# Reading an antibody interface with HsxD, side chain by side chain

A lone tryptophan sits on a helix of the target, His-Xaa-Ser system protein HsxD from Bacteroidales. Together with its helical neighbors, an acidic loop and several strands, it formed the site for the antibody Fv examined here.

Target sequence: MEIKIDRNIYSDSCISKVVYLLSDKCSIERTIESGFDILTIIQKTDDEFDIKGFWDKMNDFKLREIINSETKDIKTILYAKAFGDFDNLDENDFD

Starting Fv: VH: QVQLVQSGAEVKKPGASVKVSCKAFGYDFTNYYMHWVRQAPGQGLEWVGWIIPYTGQTNYAQKFQGRVTMTRDTSISTAYMELSRLRSDDTAVYYCARLHPNKNALDIWGQGTMVTVSS VL: DIQMTQSPSSVSASVGDRVTIACRASESVRSFFNWYQQRPGKAPQLLIYAASNLQSGVPSRFSGSGSGTDFTLTINSLQPEDFATYYCQQARFSPYTFGGGTKLEIK

This is the structural model for those sequences.
Amino acid sequence: MEIKIDRNIYSDSCISKVVYLLSDKCSIERTIESGFDILTIIQKTDDEFDIKGFWDKMNDFKLREIINSETKDIKTILYAKAFGDFDNLDENDFD
Amino acid sequence: QVQLVQSGAEVKKPGASVKVSCKAFGYDFTNYYMHWVRQAPGQGLEWVGWIIPYTGQTNYAQKFQGRVTMTRDTSISTAYMELSRLRSDDTAVYYCARLHPNKNALDIWGQGTMVTVSS
Amino acid sequence: DIQMTQSPSSVSASVGDRVTIACRASESVRSFFNWYQQRPGKAPQLLIYAASNLQSGVPSRFSGSGSGTDFTLTINSLQPEDFATYYCQQARFSPYTFGGGTKLEIK
Repeated sequence: MEIKIDRNIYSDSCISKVVYLLSDKCSIERTIESGFDILTIIQKTDDEFDIKGFWDKMNDFKLREIINSETKDIKTILYAKAFGDFDNLDENDFD
Repeated sequence: QVQLVQSGAEVKKPGASVKVSCKAFGYDFTNYYMHWVRQAPGQGLEWVGWIIPYTGQTNYAQKFQGRVTMTRDTSISTAYMELSRLRSDDTAVYYCARLHPNKNALDIWGQGTMVTVSS
Repeated sequence: DIQMTQSPSSVSASVGDRVTIACRASESVRSFFNWYQQRPGKAPQLLIYAASNLQSGVPSRFSGSGSGTDFTLTINSLQPEDFATYYCQQARFSPYTFGGGTKLEIK
């Protein structure tokens, strides 16, 4: 079964996390083609593949990335306002 | 019973558009890809494309890119294929077919819709 | 695009015969490969999936084999209902191309 994922919408990190979560139940090959990730999925079990569950996980990890990015920006603004210097801040300090 | 029921035969003139419907019965429409395959009279099978009913994402054969549009209405478990700028070599039976995700195969087919393009 | 070459284009056989149909892909499709049967005036029906697995309800006289580029459909002890057209399909990379078909006719 083929799933085509737009890499402008979903990051490599997002795709890799969903692939990892499915690795117990699926064998998955990834091919990158012209801004898309093409996943070839083979079930290891007799259970039917949950297409809705796949996309729900994709969107959940995408949302987590957006929330993390917005929280990081807010933390950066608060520190800049308090100290007046962006150059000394490490982006990992805002987790 | 699991089945796909397609809209009736259509006769069109060159340059027109046609929209074929495919209604799903007896299974969860949103959890299976829908493929479209055509067959010109006396000829073999030609893959047109697929749609994911859950997301609406599509994938078309390059030959049809820019002329075909696949859509769906999940509230009535119905897929659609619209082909525009029709020409005489678009005369064919158009099938919808469900992809079984574990088999990676078209396990349920509609009865087909004859589309005739003539002047 | 992956080209699927089916041979022969037609075959004449008698009830009880054994028939073999070949299909070749222009590049490896591994086992992402299917066979369909189409009786006159009917929609195609899935016969074999993943190169060698029989679809539910398909008689055991049908068998599929092959991997990579070369695939074979075998029908042992032909029955009257087996006279139809058979199509191979690769299912590895879109477009999911079909072979040209093999028409199996009564001798």

Every structure and outcome below was computed rather than measured, with each effect judged by comparing predicted interfaces. Binder residues carry HC (heavy chain) or LC (light chain), and all others belong to the target. Numbering is sequential along each chain. Each design was made from, and compared with, the best one so far, called the template.

## 1. HC N31Y, HC Q57Y and LC S94N

HC N31, in CDR-H1, hydrogen-bonded to the backbone of target I51 and K52. HC Q57, in CDR-H2, did the same at K4, while LC S94, in CDR-L3, only grazed E2. With all three replaced, the design ranked far lower. It could not be placed reliably on the target. Losing the amides that held the target backbone may have mattered, but no single substitution can be blamed.

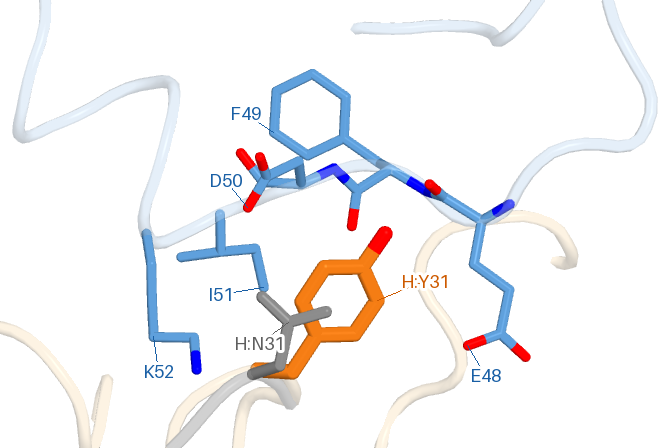
HC N31Y overlaid on the template's pose near target E48, I51 and K52, with the old side chain gray, the new one orange and target residues blue. Throughout, dashed lines are the polar contacts of just the one model drawn; a bond that most other predictions lack is treated as absent in the text.

## 2. HC P101F

In CDR-H3, HC P101 rested against target M1 and F49. Phenylalanine here was computed to be strongly unfavorable, and no dependable pose emerged. Although an aromatic ring could suit these nonpolar neighbors, proline also restricts the backbone, which may have kept the loop in shape.

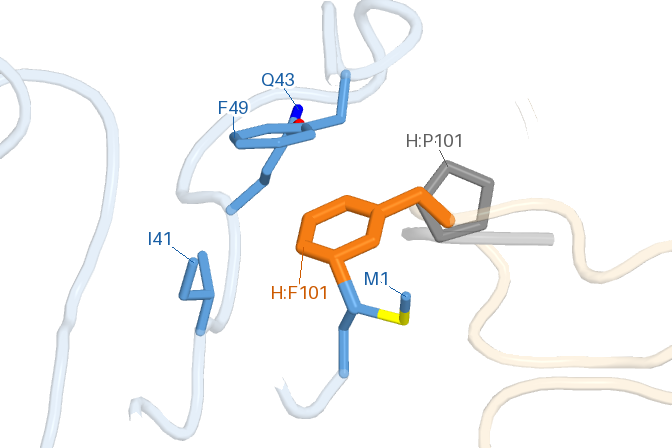
HC P101F with target M1, I41, Q43 and F49.

## 3. HC N102P

Next along the loop, HC N102 lay against target Q43 and E48 and hydrogen-bonded to the backbone of D47 and F49. Predicted binding was much weaker with proline, and the binder's position became uncertain. Proline cannot donate a hydrogen bond, so it probably could not reproduce asparagine's hold on the target loop.

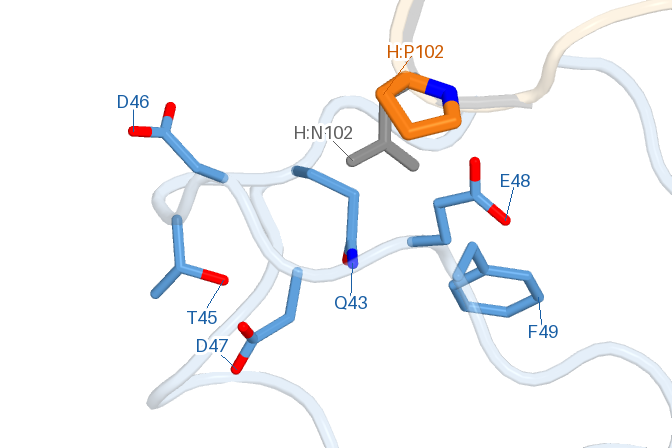
HC N102P overlaid on the template's pose beside target Q43, D47, E48 and F49.

## 4. HC N102S

The same backbone-binding asparagine was changed to serine, which is smaller but still polar. This design also ranked far lower and gave no trustworthy pose. Polarity alone seemed insufficient: bridging target D47 and F49 likely took the reach of an amide, with its paired donor and acceptor.

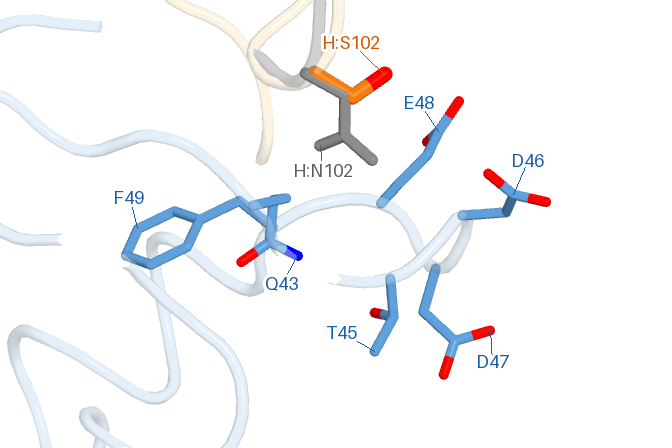
HC N102S overlaid on the template's pose beside target Q43, D47, E48 and F49.

## 5. HC T55I

HC T55, in CDR-H2, leaned on the target's tryptophan, W55. Isoleucine was expected to enhance affinity, and this design became the template. The contact partner stayed the same. Isoleucine keeps threonine's branch at the beta carbon but replaces the hydroxyl with hydrocarbon, which plausibly made a better surface for the indole ring.

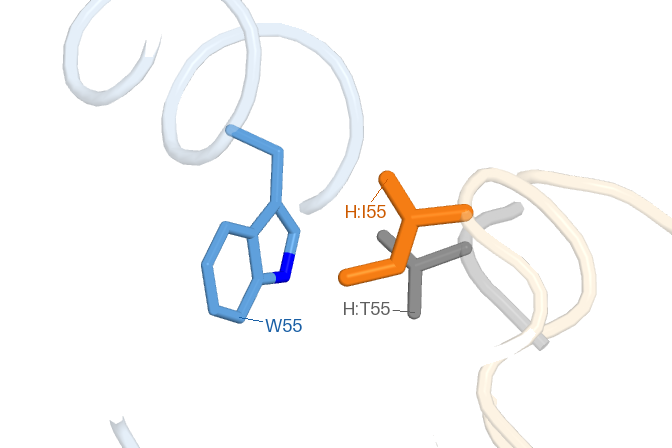
HC T55I beside target W55.

## 6. LC V29I

LC V29, in CDR-L1, had no consistent contact with the target. Lengthening it to isoleucine was computed to be favorable, and the substitution was kept. The new residue had no consistent contact either, so the contacts did not explain the gain. An indirect effect on the loop carrying LC R30 and LC F32 is one possibility.

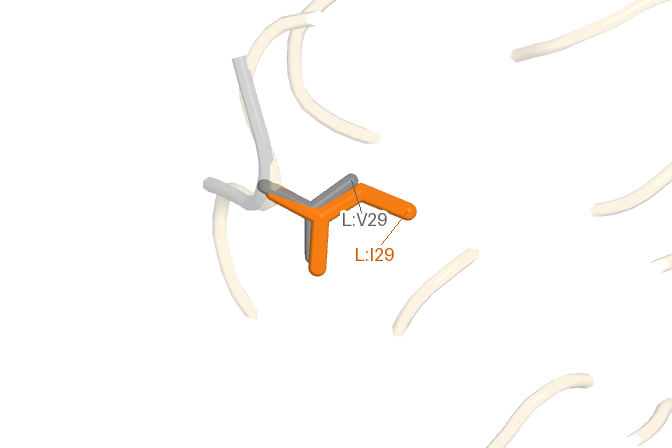
LC V29I, with no target residue near enough to be drawn.

## 7. HC T30D

HC T30, in CDR-H1, only brushed target K52. With aspartate, predicted binding was stronger, and the substitution was carried forward. HC D30 packed against K52, while packing between HC N104 and target M1, and between LC Y96 and target E2, was lost. Extra negative charge beside the lysine probably helped, although the modelled salt bridge to K52 came from HC D28.

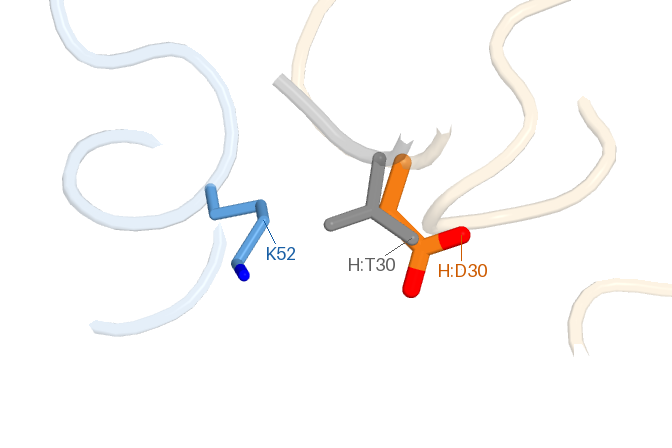
HC T30D beside target K52.

## 8. HC I55L

HC I55, lying against target W55, was exchanged for its isomer leucine. The design ranked lower, so isoleucine stayed. Leucine still met W55, but neighboring HC Y54 stopped packing against target D56. Since both isomers are hydrophobic, shape was the likely difference, with a branch close to the backbone fitting this spot better.

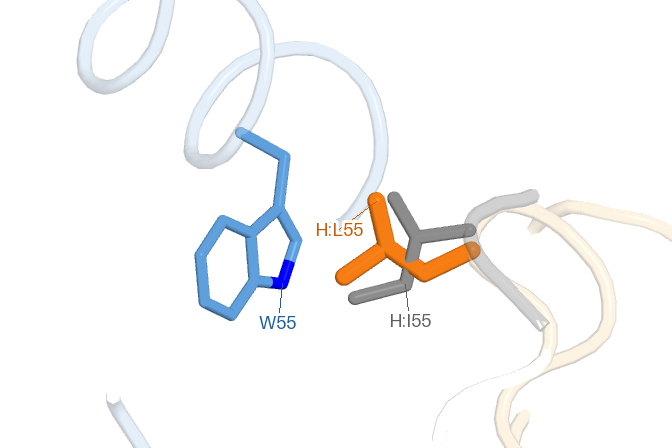
HC I55L beside target W55.

## 9. HC N59Y

HC N59, in CDR-H2, made only glancing contact with target K4. Tyrosine was computed to be favorable and entered the template. It lay against K4, plausibly because an aromatic ring offers a broad face to lysine's long hydrocarbon stem. Contacts gained elsewhere may have contributed too: HC Y33 met target M1, LC F93 met I38, and the LC S94 backbone hydrogen-bonded to E2.

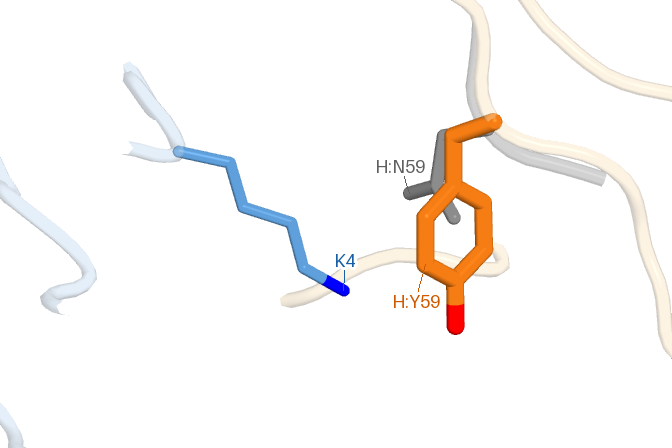
HC N59Y beside target K4.

## 10. HC D28N, HC P101L and LC R30W

HC D28 and LC R30 formed salt bridges with target K52 and E29, respectively, and HC P101 touched M1 and F49. Replacing all three was expected to reduce affinity sharply. HC N28 scarcely reached K52, HC L101 contacted M1, F49 and I51, and LC W30 lay against E29 and I42. Both salt bridges were gone, as were hydrogen bonds from HC N31 to the target I51 backbone and from HC H100 to target E48. The added packing apparently could not offset these losses, though the individual effects were not separated.

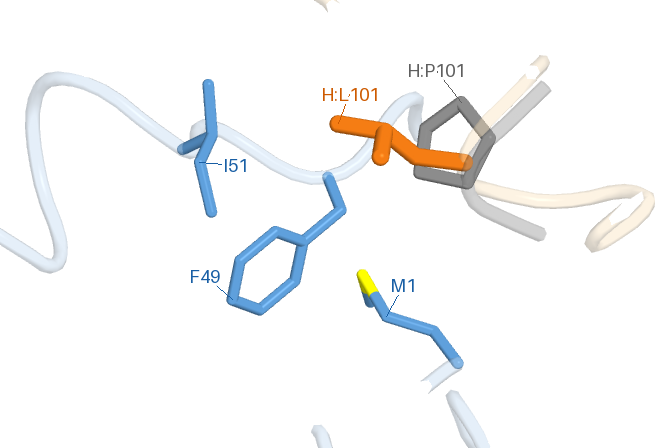
HC P101L with target M1, F49 and I51.

## 11. HC P101W

The proline beside target M1 and F49 was next changed to tryptophan alone. Predicted binding was weaker. The indole kept both partners and added Q43, D47 and E48, but HC H100 and HC N102 lost their hold on target E48. Tryptophan cost less than the smaller phenylalanine had, so bulk alone was a poor explanation. Its extra contacts may have partly compensated for a disturbed loop.

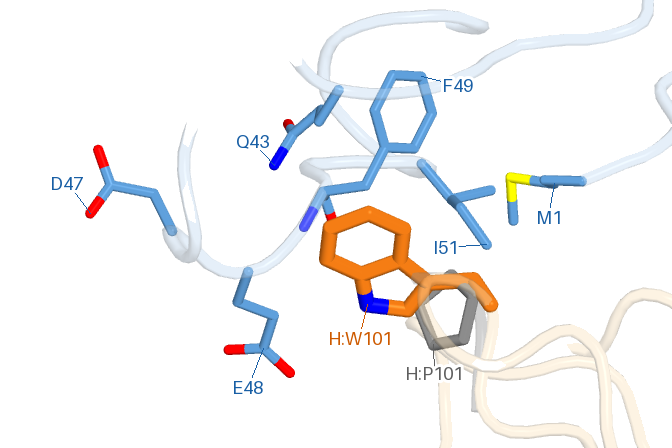
HC P101W with target M1, Q43, D47, E48 and F49.

## 12. HC D30W, LC F32T and LC Y96F

HC D30 touched target K52, LC F32 covered T40 and I42, and LC Y96 hydrogen-bonded to E2. The combined substitutions were computed to be highly unfavorable. None of the new residues held a lasting target contact, and the HC D28 salt bridge to K52 disappeared. Removing a charge, an aromatic face and a hydroxyl could each have contributed.

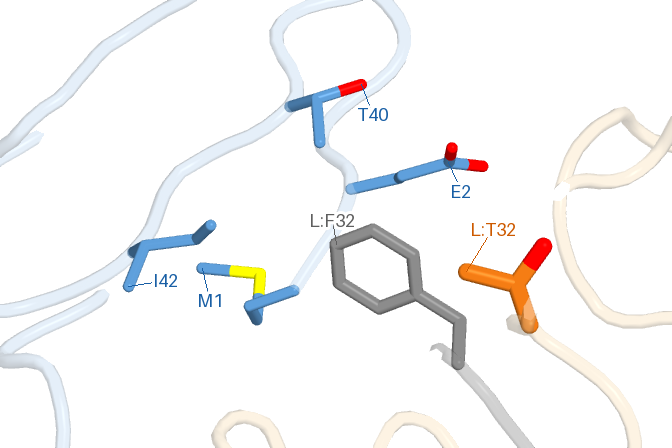
LC F32T with target M1, E2, T40 and I42.

## 13. HC P101E

Glutamate took the place of HC P101 next to target M1 and F49. The design ranked far below the template, with no reliable pose from which to read contacts. Besides removing proline's constraint, the substitution presumably put a negative charge among nonpolar groups and close to acidic target E48.

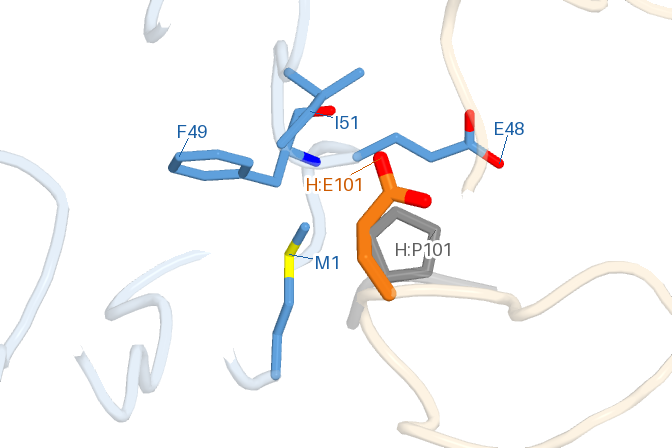
HC P101E with target M1, E48, F49 and I51.

## 14. LC R30N

LC R30, the CDR-L1 salt-bridge partner of target E29, was shortened to asparagine. Predicted binding was essentially unchanged, and the template kept arginine. LC N30 made no persistent target contact, suggesting that the bridge contributed little. Exposed charge pairs often gain little over their separate interactions with water.

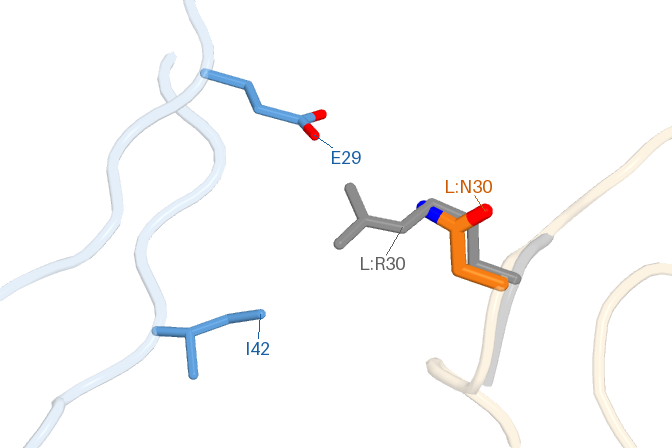
LC R30N with target E29 and I42.

## 15. HC I55M, HC H100R and LC Y96H

HC I55 lay against target W55, HC H100 hydrogen-bonded to E48, and LC Y96 hydrogen-bonded to E2. Together, the substitutions were expected to reduce affinity greatly. Each new residue kept its partner, and HC R100 even formed a salt bridge with E48. However, HC N102 lost its bonds to the target D47 and F49 backbone, and HC Y54 lost its packing against target D56. These indirect losses may have outweighed the bridge and some new packing elsewhere, but which substitution caused them remained unknown.

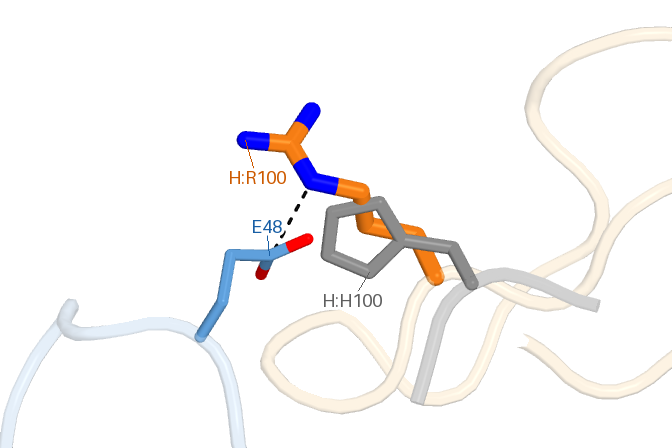
HC H100R beside target E48.

## 16. HC I52V, HC L99M and LC F93I

HC I52, in CDR-H2, skimmed target I51 and W55, and HC L99, in CDR-H3, just reached M1. LC F93, in CDR-L3, rested on target I38. The design ranked higher, and all three substitutions joined the template. HC V52 retained the faint contacts, HC M99 had no regular partner, and LC I93 lightly touched target E2, E33 and I38. HC N104 regained a hydrogen bond to the M1 backbone seen in the starting design. A subtle settling of the loops is possible, but the direct contacts did not explain the result.

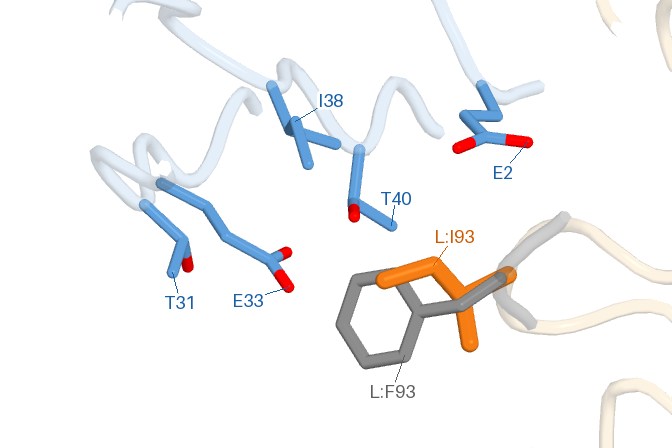
LC F93I with target E2, E33 and I38.

## 17. HC Y32H

HC Y32, in CDR-H1, lay against target E48 and hydrogen-bonded to it. Histidine was computed to be about neutral, so tyrosine remained. HC H32 preserved both interactions, as a polar aromatic ring can. Nearby, HC N31 gained hydrogen bonds to target E48 and the F49 backbone, HC H100 let go of E48, and HC P101 shifted from F49 to E48. These exchanges may have roughly cancelled.

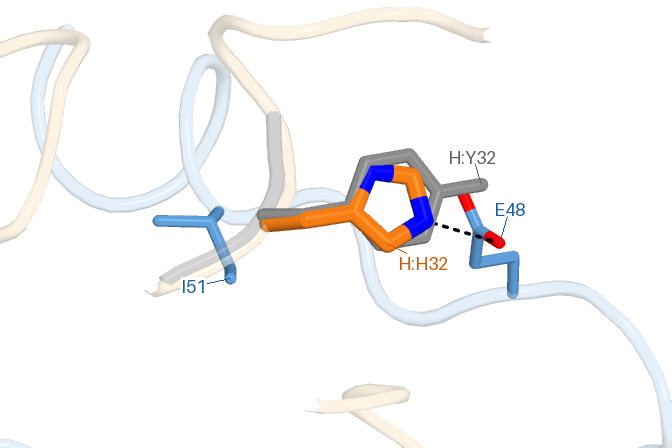
HC Y32H with target E48 and I51.

## What this target wants from a binder

Design 16 was the best overall and ranked far higher than the start. It carried HC T30D, HC I52V, HC T55I, HC N59Y, HC L99M, LC V29I and LC F93I, and its interface was predicted with confidence.

Final Fv: VH: QVQLVQSGAEVKKPGASVKVSCKAFGYDFDNYYMHWVRQAPGQGLEWVGWIVPYIGQTYYAQKFQGRVTMTRDTSISTAYMELSRLRSDDTAVYYCARMHPNKNALDIWGQGTMVTVSS VL: DIQMTQSPSSVSASVGDRVTIACRASESIRSFFNWYQQRPGKAPQLLIYAASNLQSGVPSRFSGSGSGTDFTLTINSLQPEDFATYYCQQARISPYTFGGGTKLEIK

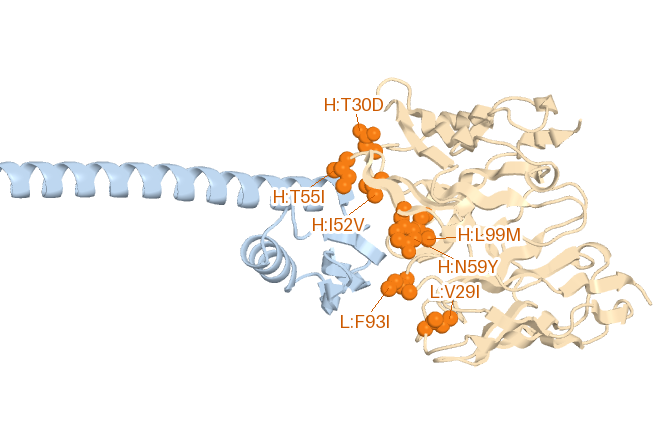
The whole final complex, with the target pale blue, the binder pale orange and side chains that differ from the start as orange spheres.

At the target helix, the predictions favored a hydrophobic, beta-branched side chain, HC I55, against W55, and an acidic one, HC D30, beside K52. HC D28, HC N31 and HC Y54 completed that patch. Along the strands, they favored an aromatic ring, HC Y59, against target K4. The best design also retained LC F32 over target T40 and I42 and LC Y96 bonded to E2, although neither was varied alone.

At the acidic loop, the predictions favored keeping the compact, rigid HC P101 and the backbone-binding amide of HC N102, with polar rings at HC 32 and HC 100 facing target E48. Histidine at HC 32 and asparagine at LC 30 were tolerated, and modest hydrophobic substitutions at or behind the edge of the interface could help.

The predictions argued against aromatic or acidic residues at HC 101, proline or serine at HC 102, and leucine at HC 55. More broadly, they disfavored designs that added packing or a charge pair while giving up the CDR-H3 hydrogen bonds to the target's acidic loop.